# Mutating a minibinder against nucleoside 2-deoxyribosyltransferase

The target is a bacterial nucleoside 2-deoxyribosyltransferase: MKVYLSGPIENAINDGADWRKEITQWLKTRLGHDVFDPVIETRNIIEKYNAAEFRLLKKTNPVQYKKIFKDIIKVDLNAVVHDCDYLIVKWDESVFKGGGTHGEVTIAHWFNKPIFLVNFLSIEDVSSWIFSCADHFVNDFDDLKIKLEEMYSE

The starting binder is: SIEEDIRVLGSLPRDSPEYKRLRARLFMRLVRLPEDDAAIDRAAAPFFSPKQRARIREWRREYNAFLAAAQ

Backbone model:
Amino acid sequence: MKVYLSGPIENAINDGADWRKEITQWLKTRLGHDVFDPVIETRNIIEKYNAAEFRLLKKTNPVQYKKIFKDIIKVDLNAVVHDCDYLIVKWDESVFKGGGTHGEVTIAHWFNKPIFLVNFLSIEDVSSWIFSCADHFVNDFDDLKIKLEEMYSE
Amino acid sequence: SIEEDIRVLGSLPRDSPEYKRLRARLFMRLVRLPEDDAAIDRAAAPFFSPKQRARIREWRREYNAFLAAAQ
Repeated sequence: MKVYLSGPIENAINDGADWRKEITQWLKTRLGHDVFDPVIETRNIIEKYNAAEFRLLKKTNPVQYKKIFKDIIKVDLNAVVHDCDYLIVKWDESVFKGGGTHGEVTIAHWFNKPIFLVNFLSIEDVSSWIFSCADHFVNDFDDLKIKLEEMYSE
Repeated sequence: SIEEDIRVLGSLPRDSPEYKRLRARLFMRLVRLPEDDAAIDRAAAPFFSPKQRARIREWRREYNAFLAAAQ
């Protein structure tokens, strides 16, 4: 089994890398699941283009920014659709400053990928679209681990 | 459809990656399906152990409680 680790990157603390690193170690050791970590893949793409000031590129060279970001989108959506079997989504206030997590959840739903949503907001603040796409809601990563073992162990 | 997933699962080698992926999808679909627990248990029986079927029933109770709380 392979999981896509969806959630805010841009505008999240440390690109949301810390929770992804922690859950990756748990997934590999407890379930034997492989992980697609989009933070790592985004950094690899940016390095390939030698785009050291990538955040500024949106203002200074928007054509090149779009070119690079389209490759990021392509890699990430290909992973959701073709490489991964399910999604883990961290849903917190940082999602409102971007659109990538919404898109990943939507495409995962369209391709019938199981979606576990780790919700840090009140349920009333989760949009109808995301509420309807997500398959299972948990309130923290400890509860997520219990649910994943129940579903995938055996 | 769930019926198609069940048909395809019945034709796959149980140790294949495809079987494992489709079985996990069937689990989640059965959790959300608006049928009584007896119907769910019958649909799950070819693919899920009694312990796993008990887990499906527990997840169904939690899902329905979640929906009630979201009203």

All structures and binding effects here are computed, not observed in experiments.

## R21M/R29M/E62D

R21M/R29M/E62D would impair predicted recognition of the target. True? True, and no reliable pose emerges. In the starting design, binder Arg21 and Glu62 form salt bridges with target Asp85 and Lys147. Methionine has no charge and aspartate has less reach, so both pairings may suffer.

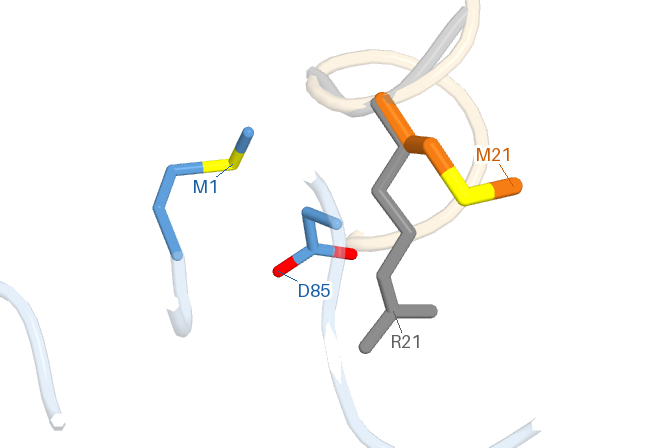
R21M, overlaid on the earlier pose near Met1 and Asp85, with the old side chain gray, the new one orange and target residues blue. Dashes in these pictures mark polar contacts in a single prediction; only those that persist from model to model count as bonds in the text.

## R32F/E62Q/Y63F

Before ordering R32F/E62Q/Y63F, should we expect it to hurt binding? Yes, predicted binding suffers, with no settled placement. The mutant neutralizes binder Arg32 and Glu62, the partners of target Asp135 and Lys147, while Tyr63 has no steady contact to lose. The cost cannot be divided among them.

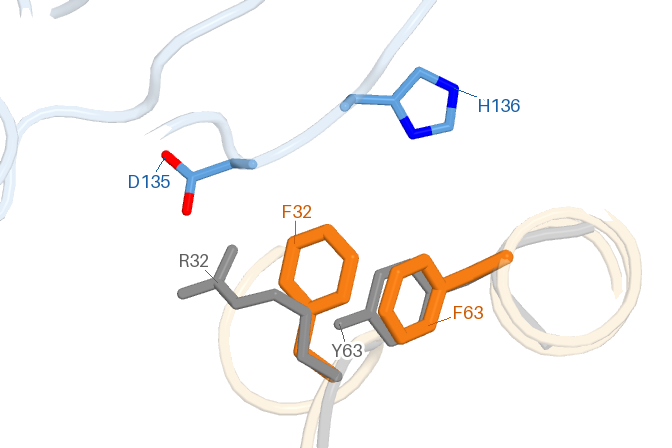
R32F and Y63F, overlaid on the earlier pose near target Asp135 and His136.

## R21E/R25Q/L67I

True or false: compared with the running best, R21E/R25Q/L67I changes predicted binding very little. False; it deteriorates, and the pose is uncertain. Glutamate at binder position 21 would face the like charge of target Asp85, a plausible penalty. The binder also gives up Arg25, which rests against target Asn112.

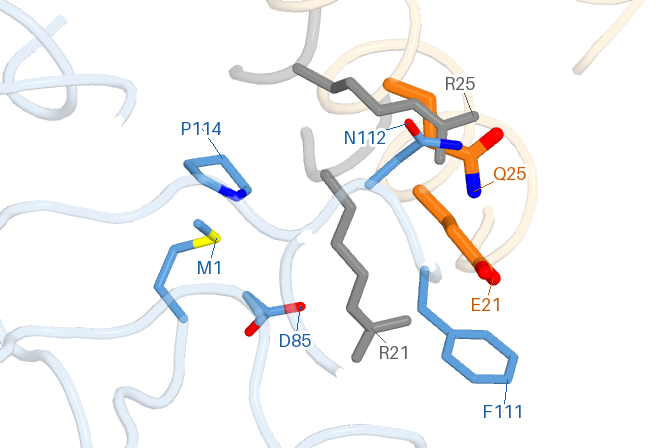
R21E and R25Q with target Asp85, Asn112 and Pro114.

## R25A/A38P/W59L/F66R

Does R25A/A38P/W59L/F66R sacrifice predicted binding strength? Yes, and the mutant finds no convincing pose. Trp59, in the binder's fourth helix, lies against target Phe116, His136, Lys147, Glu150 and Met151, and hydrogen-bonds to Glu150. Leucine probably cannot fill that space, though the other mutations may contribute.

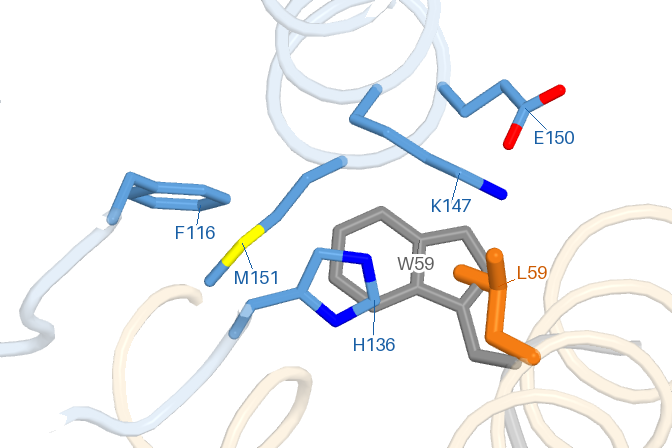
W59L, overlaid on the earlier pose among target Phe116, His136, Lys147, Glu150 and Met151.

## Q52M/W59F

Is it true that Q52M/W59F would impair recognition? Yes, predicted recognition is impaired, and no dependable complex forms. Binder Gln52 only grazes target Glu154, making Trp59 the likelier loss. Phenylalanine is aromatic too, but it is smaller and lacks the ring NH that can donate to target Glu150.

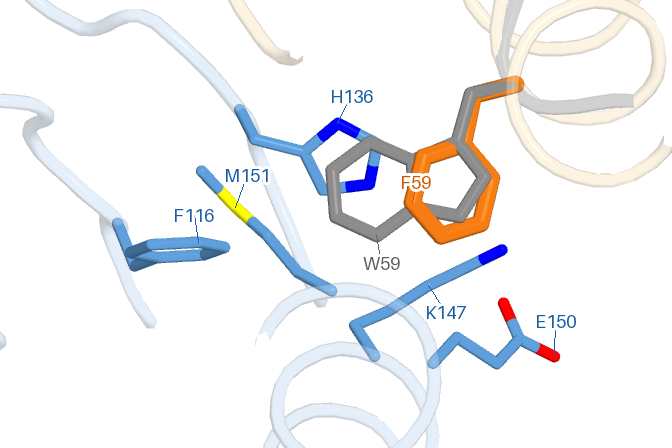
W59F, overlaid on the earlier pose among target Phe116, His136, Glu150 and Met151.

## A24E/F27L/K51E

Would ordering A24E/F27L/K51E mean accepting weaker binding? Yes, the prediction worsens and leaves the pose unresolved. In the binder's second helix, Ala24 brushes target Met151 and Tyr152, and Phe27 leans on Met151. A new charge and a smaller side chain may both suit this greasy patch poorly.

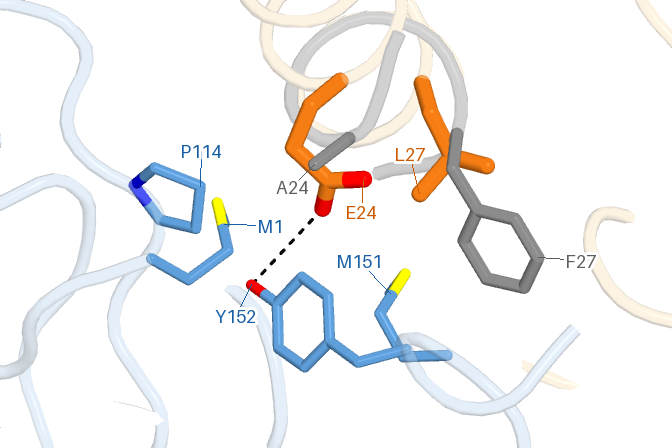
A24E and F27L beside target Pro114, Met151 and Tyr152.

## R25E/Q52F/E62P/A70I

True or false: R25E/Q52F/E62P/A70I leaves predicted binding nearly unchanged. False; it declines, with no trustworthy pose. Proline at binder position 62 removes the charge that pairs with target Lys147 and could distort the fourth helix. Reversing the charge of binder Arg25, beside target Asn112, is another possible cost.

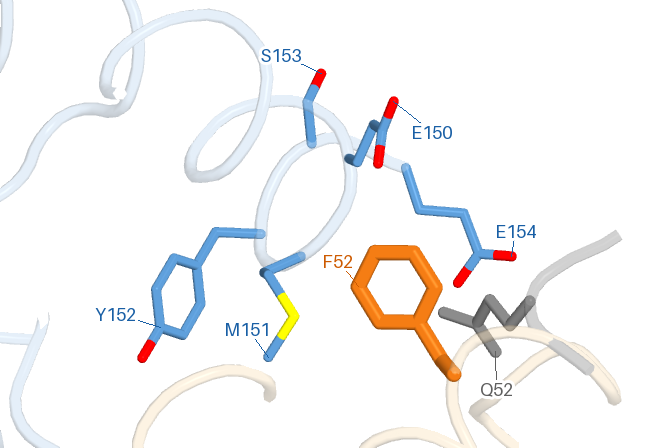
Q52F near target Glu150, Ser153 and Glu154.

## R21G/R29K/R55N/F66S

Does R21G/R29K/R55N/F66S give up binding strength? By prediction it does, and its placement is unclear. It replaces binder Arg21, paired with target Asp85; Arg55, hydrogen-bonded to the backbone of target Glu150 and Ser153; and Phe66, nestled against target Ile123, Phe131 and Phe137. Any of these changes could matter.

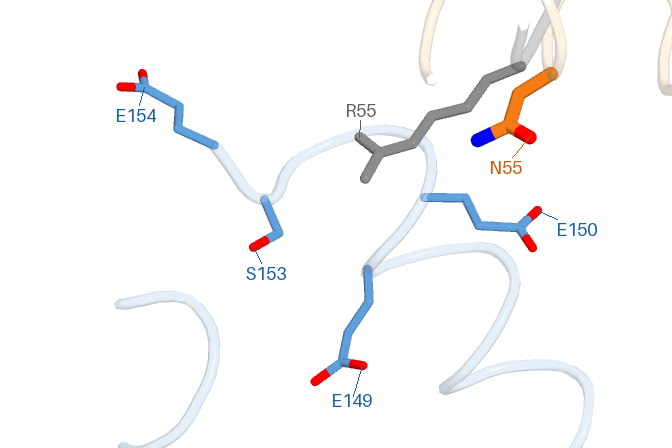
R55N beside target Glu150, Ser153 and Glu154.

## R21L/S49T/R55Q/F66K

R21L/S49T/R55Q/F66K would weaken predicted recognition. Is that so? It is, and again no firm pose results. Leucine cannot form a salt bridge with target Asp85, and lysine at binder position 66 brings a charge to a hydrophobic patch. Both are plausible causes, neither tested alone.

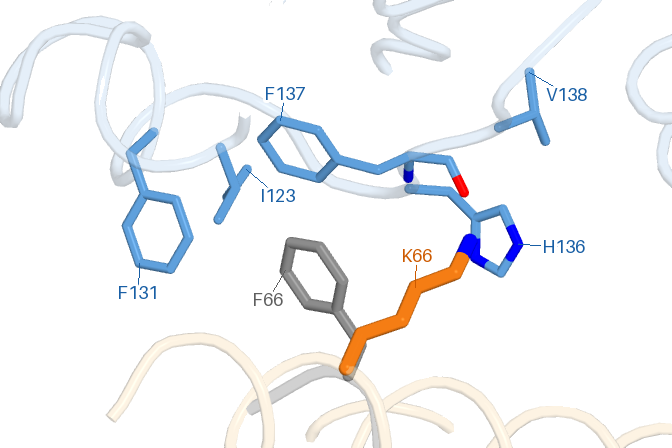
F66K, overlaid on the earlier pose near target Ile123, Phe131 and Phe137.

## A24V/F27W

Before A24V/F27W goes on the order sheet, does it hurt predicted binding? No, it helps, and this mutant becomes the running best. Where binder Ala24 barely reached the target, Val24 fits against its Pro114, Met151 and Tyr152. Trp27 keeps the contact with Met151.

Nearby, binder Met28 gains target Phe116, and binder Arg32 hydrogen-bonds to the backbone of target Asp135. Fuller nonpolar packing probably explains the gain, which belongs to the pair.

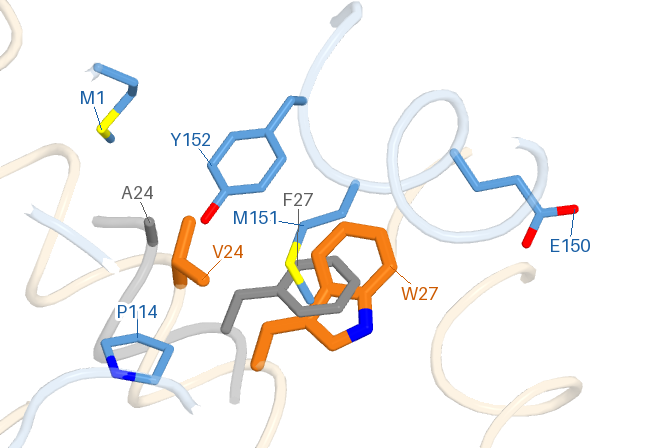
A24V and F27W against target Pro114, Met151 and Tyr152.

## Q52I/R55E/F66Y/L67R

True or false: against the running best, Q52I/R55E/F66Y/L67R makes little predicted difference. False; binding deteriorates sharply, and no credible pose remains. In the running best, binder Arg55 touches target Glu150 and forms a salt bridge with Glu154, so glutamate there may be repelled. Binder Tyr66 and Arg67 also add polarity near target Phe131.

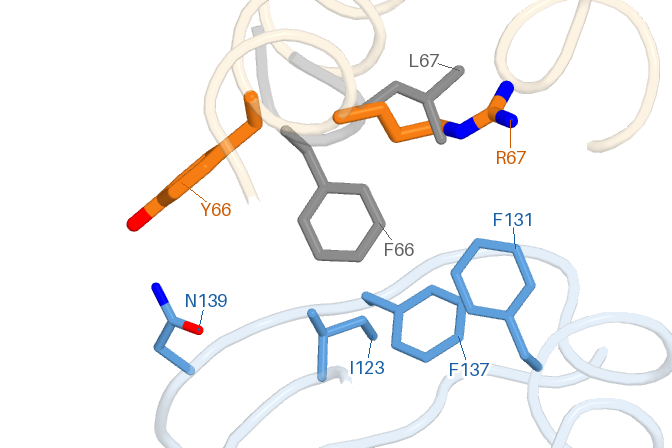
F66Y and L67R, overlaid on the earlier pose near target Ile123, Phe131 and Phe137.

## R25Y/F66W

Does R25Y/F66W sacrifice predicted strength? No, strength is roughly preserved, though the running best stays. Binder Trp66 keeps target Ile123 and Phe137, trades Phe131 for Val138 and Asn139, and hydrogen-bonds to the Phe137 backbone. However, binder Tyr25 loses arginine's hydrogen bond to target Asn112, and binder Arg21 loses its salt bridge. Gains and losses appear to cancel.

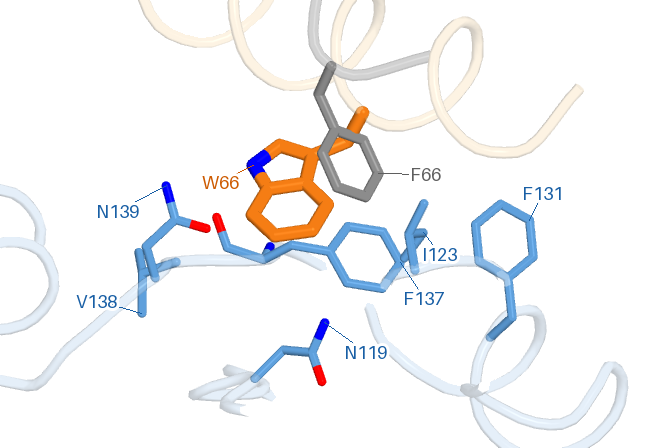
F66W among target Ile123, Phe131, Phe137, Val138 and Asn139.

## W27F/M28W

W27F/M28W would impair predicted recognition. True? True, severely, and the pose becomes unreliable. Binder Met28 sits among target Pro114, Phe116, Asp135 and Met151, where tryptophan may be too bulky. Returning position 27 to phenylalanine also undoes part of the earlier successful pair.

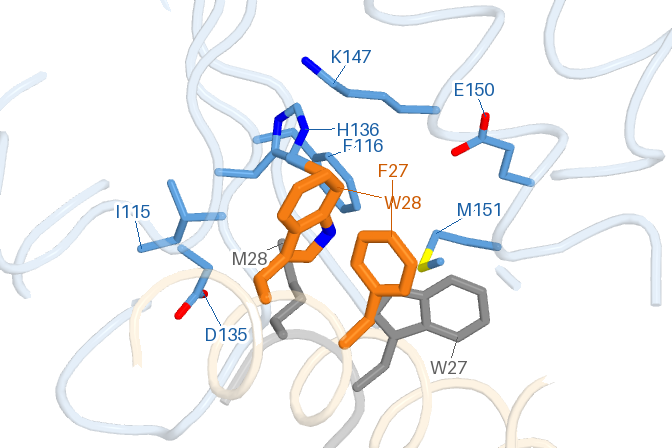
W27F and M28W near target Phe116, Asp135, His136 and Met151.

## M28I/R29G/F66T

Should we expect an order of M28I/R29G/F66T to bring weaker binding? No, predicted binding improves greatly, making this the running best. Binder Ile28 retains target Pro114, Asp135 and Met151, while Thr66 retains target Ile123 and Phe137. Position 29 has no steady contact before or after.

Binder Tyr63 now meets target His136, and Arg55 pairs with target Glu150, but Arg25 leaves target Asn112. Compact, branched side chains may let the helices seat better, although the contacts do not explain so large a gain.

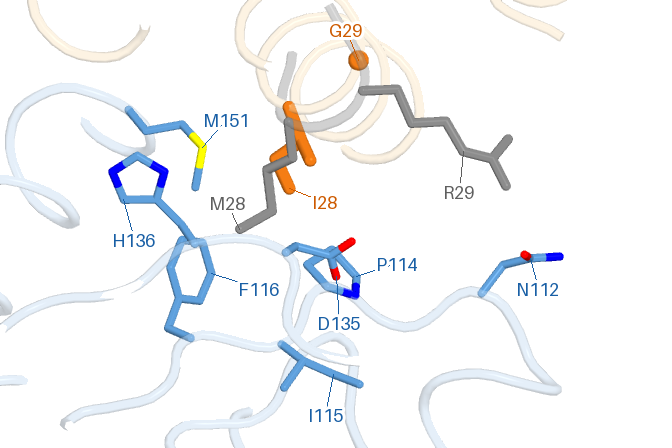
M28I and R29G near target Asn112, Pro114, Asp135 and Met151.

## W27M/A69I/A70V

True or false: W27M/A69I/A70V barely changes predicted binding. False; it falls steeply, without a well-defined pose. Binder Trp27 covers target Glu150 and Met151, a surface methionine may not match. Binder Ala70 already touches target Ile123 and Phe131, so enlarging it and its neighbor could cause crowding.

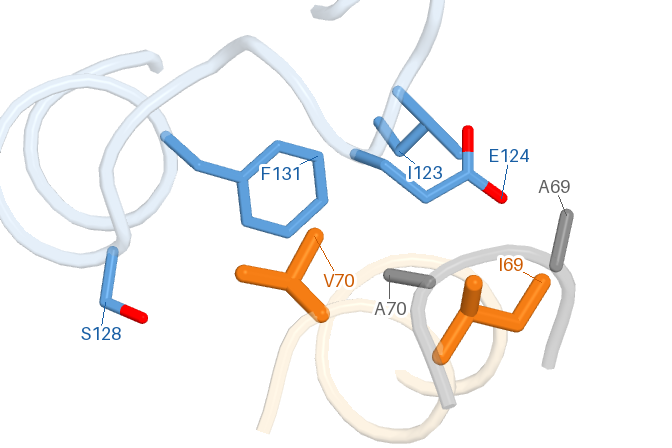
A69I and A70V beside target Ile123, Glu124 and Phe131.

## R21K/R23K/Q52P

Does R21K/R23K/Q52P cost binding strength? No, predicted strength is about the same, and the running best is kept. Binder Lys21 maintains the salt bridge with target Asp85, suggesting that either positive side chain serves. Binder positions 23 and 52 lose hydrogen bonds to the backbone of target Glu154, with little apparent cost.

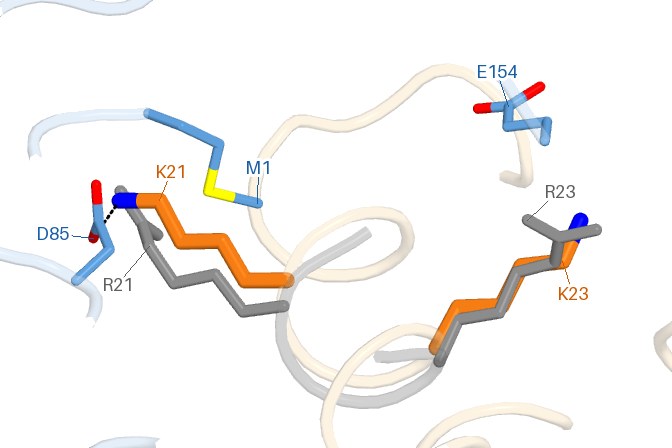
R21K and R23K with target Met1, Asp85 and Glu154.

## V24P/R32N/A39E/R55A

Is it true that V24P/R32N/A39E/R55A would impair recognition? No, predicted recognition improves, and this mutant becomes the running best. Binder Pro24 holds valine's contacts with target Met151 and Tyr152, and Glu39 makes no steady contact. Binder Asn32 and Ala55 give up salt bridges with target Asp135 and Glu150, though Ala55 still touches Glu150. Those bridges seem dispensable here, but the contacts do not reveal why the mutant gains.

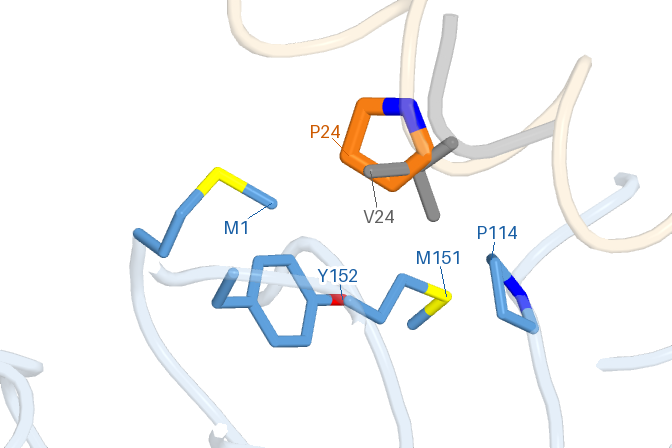
V24P beside target Pro114, Met151 and Tyr152.

## N32R/E62L

Before we order N32R/E62L, does it hurt predicted binding? Yes, binding suffers badly. Binder Arg32 restores the salt bridge with target Asp135, but Leu62 loses the one with target Lys147 and scarcely touches it. The Lys147 pairing may be the more valuable, consistent with the decline of every mutant that replaces Glu62.

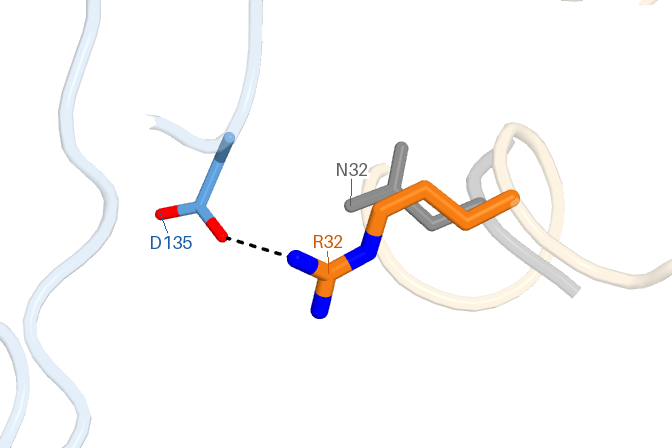
N32R next to target Asp135.

## The final design

The overall best carries A24P/F27W/M28I/R29G/R32N/A39E/R55A/F66T. Its modelled interface is confident, and its predicted binding is far better than the starting design's.

Its sequence is: SIEEDIRVLGSLPRDSPEYKRLRPRLWIGLVNLPEDDAEIDRAAAPFFSPKQRAAIREWRREYNATLAAAQ

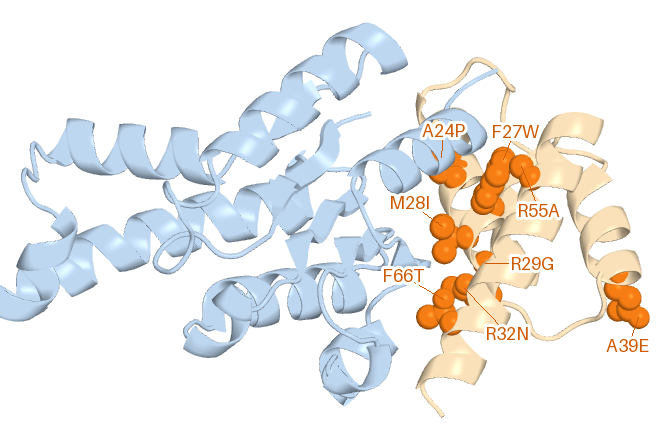
The final complex, with the target pale blue, the binder pale orange and side chains that differ from the start as orange spheres.

## What this target wants from a binder

The predictions favor nonpolar packing around target Met151, supplied by the binder's second and fourth helices. That means tryptophan at binder positions 27 and 59, with Trp59 also hydrogen-bonding to target Glu150, plus compact proline or valine at 24 and isoleucine at 28. The target's Ile123, Phe131 and Phe137 patch is served by binder Thr66, Leu67 and Ala70, and position 66 need not be aromatic.

Among charged residues, the predictions favor binder Glu62 opposite target Lys147, and arginine or lysine at 21 near target Asp85. Binder positions 32 and 55 can do without arginine.

They disfavor replacing Trp59 or Glu62, shrinking Trp27, adding bulk at 28 or 70, and placing acids at 21, 24 or 55 or a positive charge at 66. Every mutant combines mutations, so each of these preferences is an inference.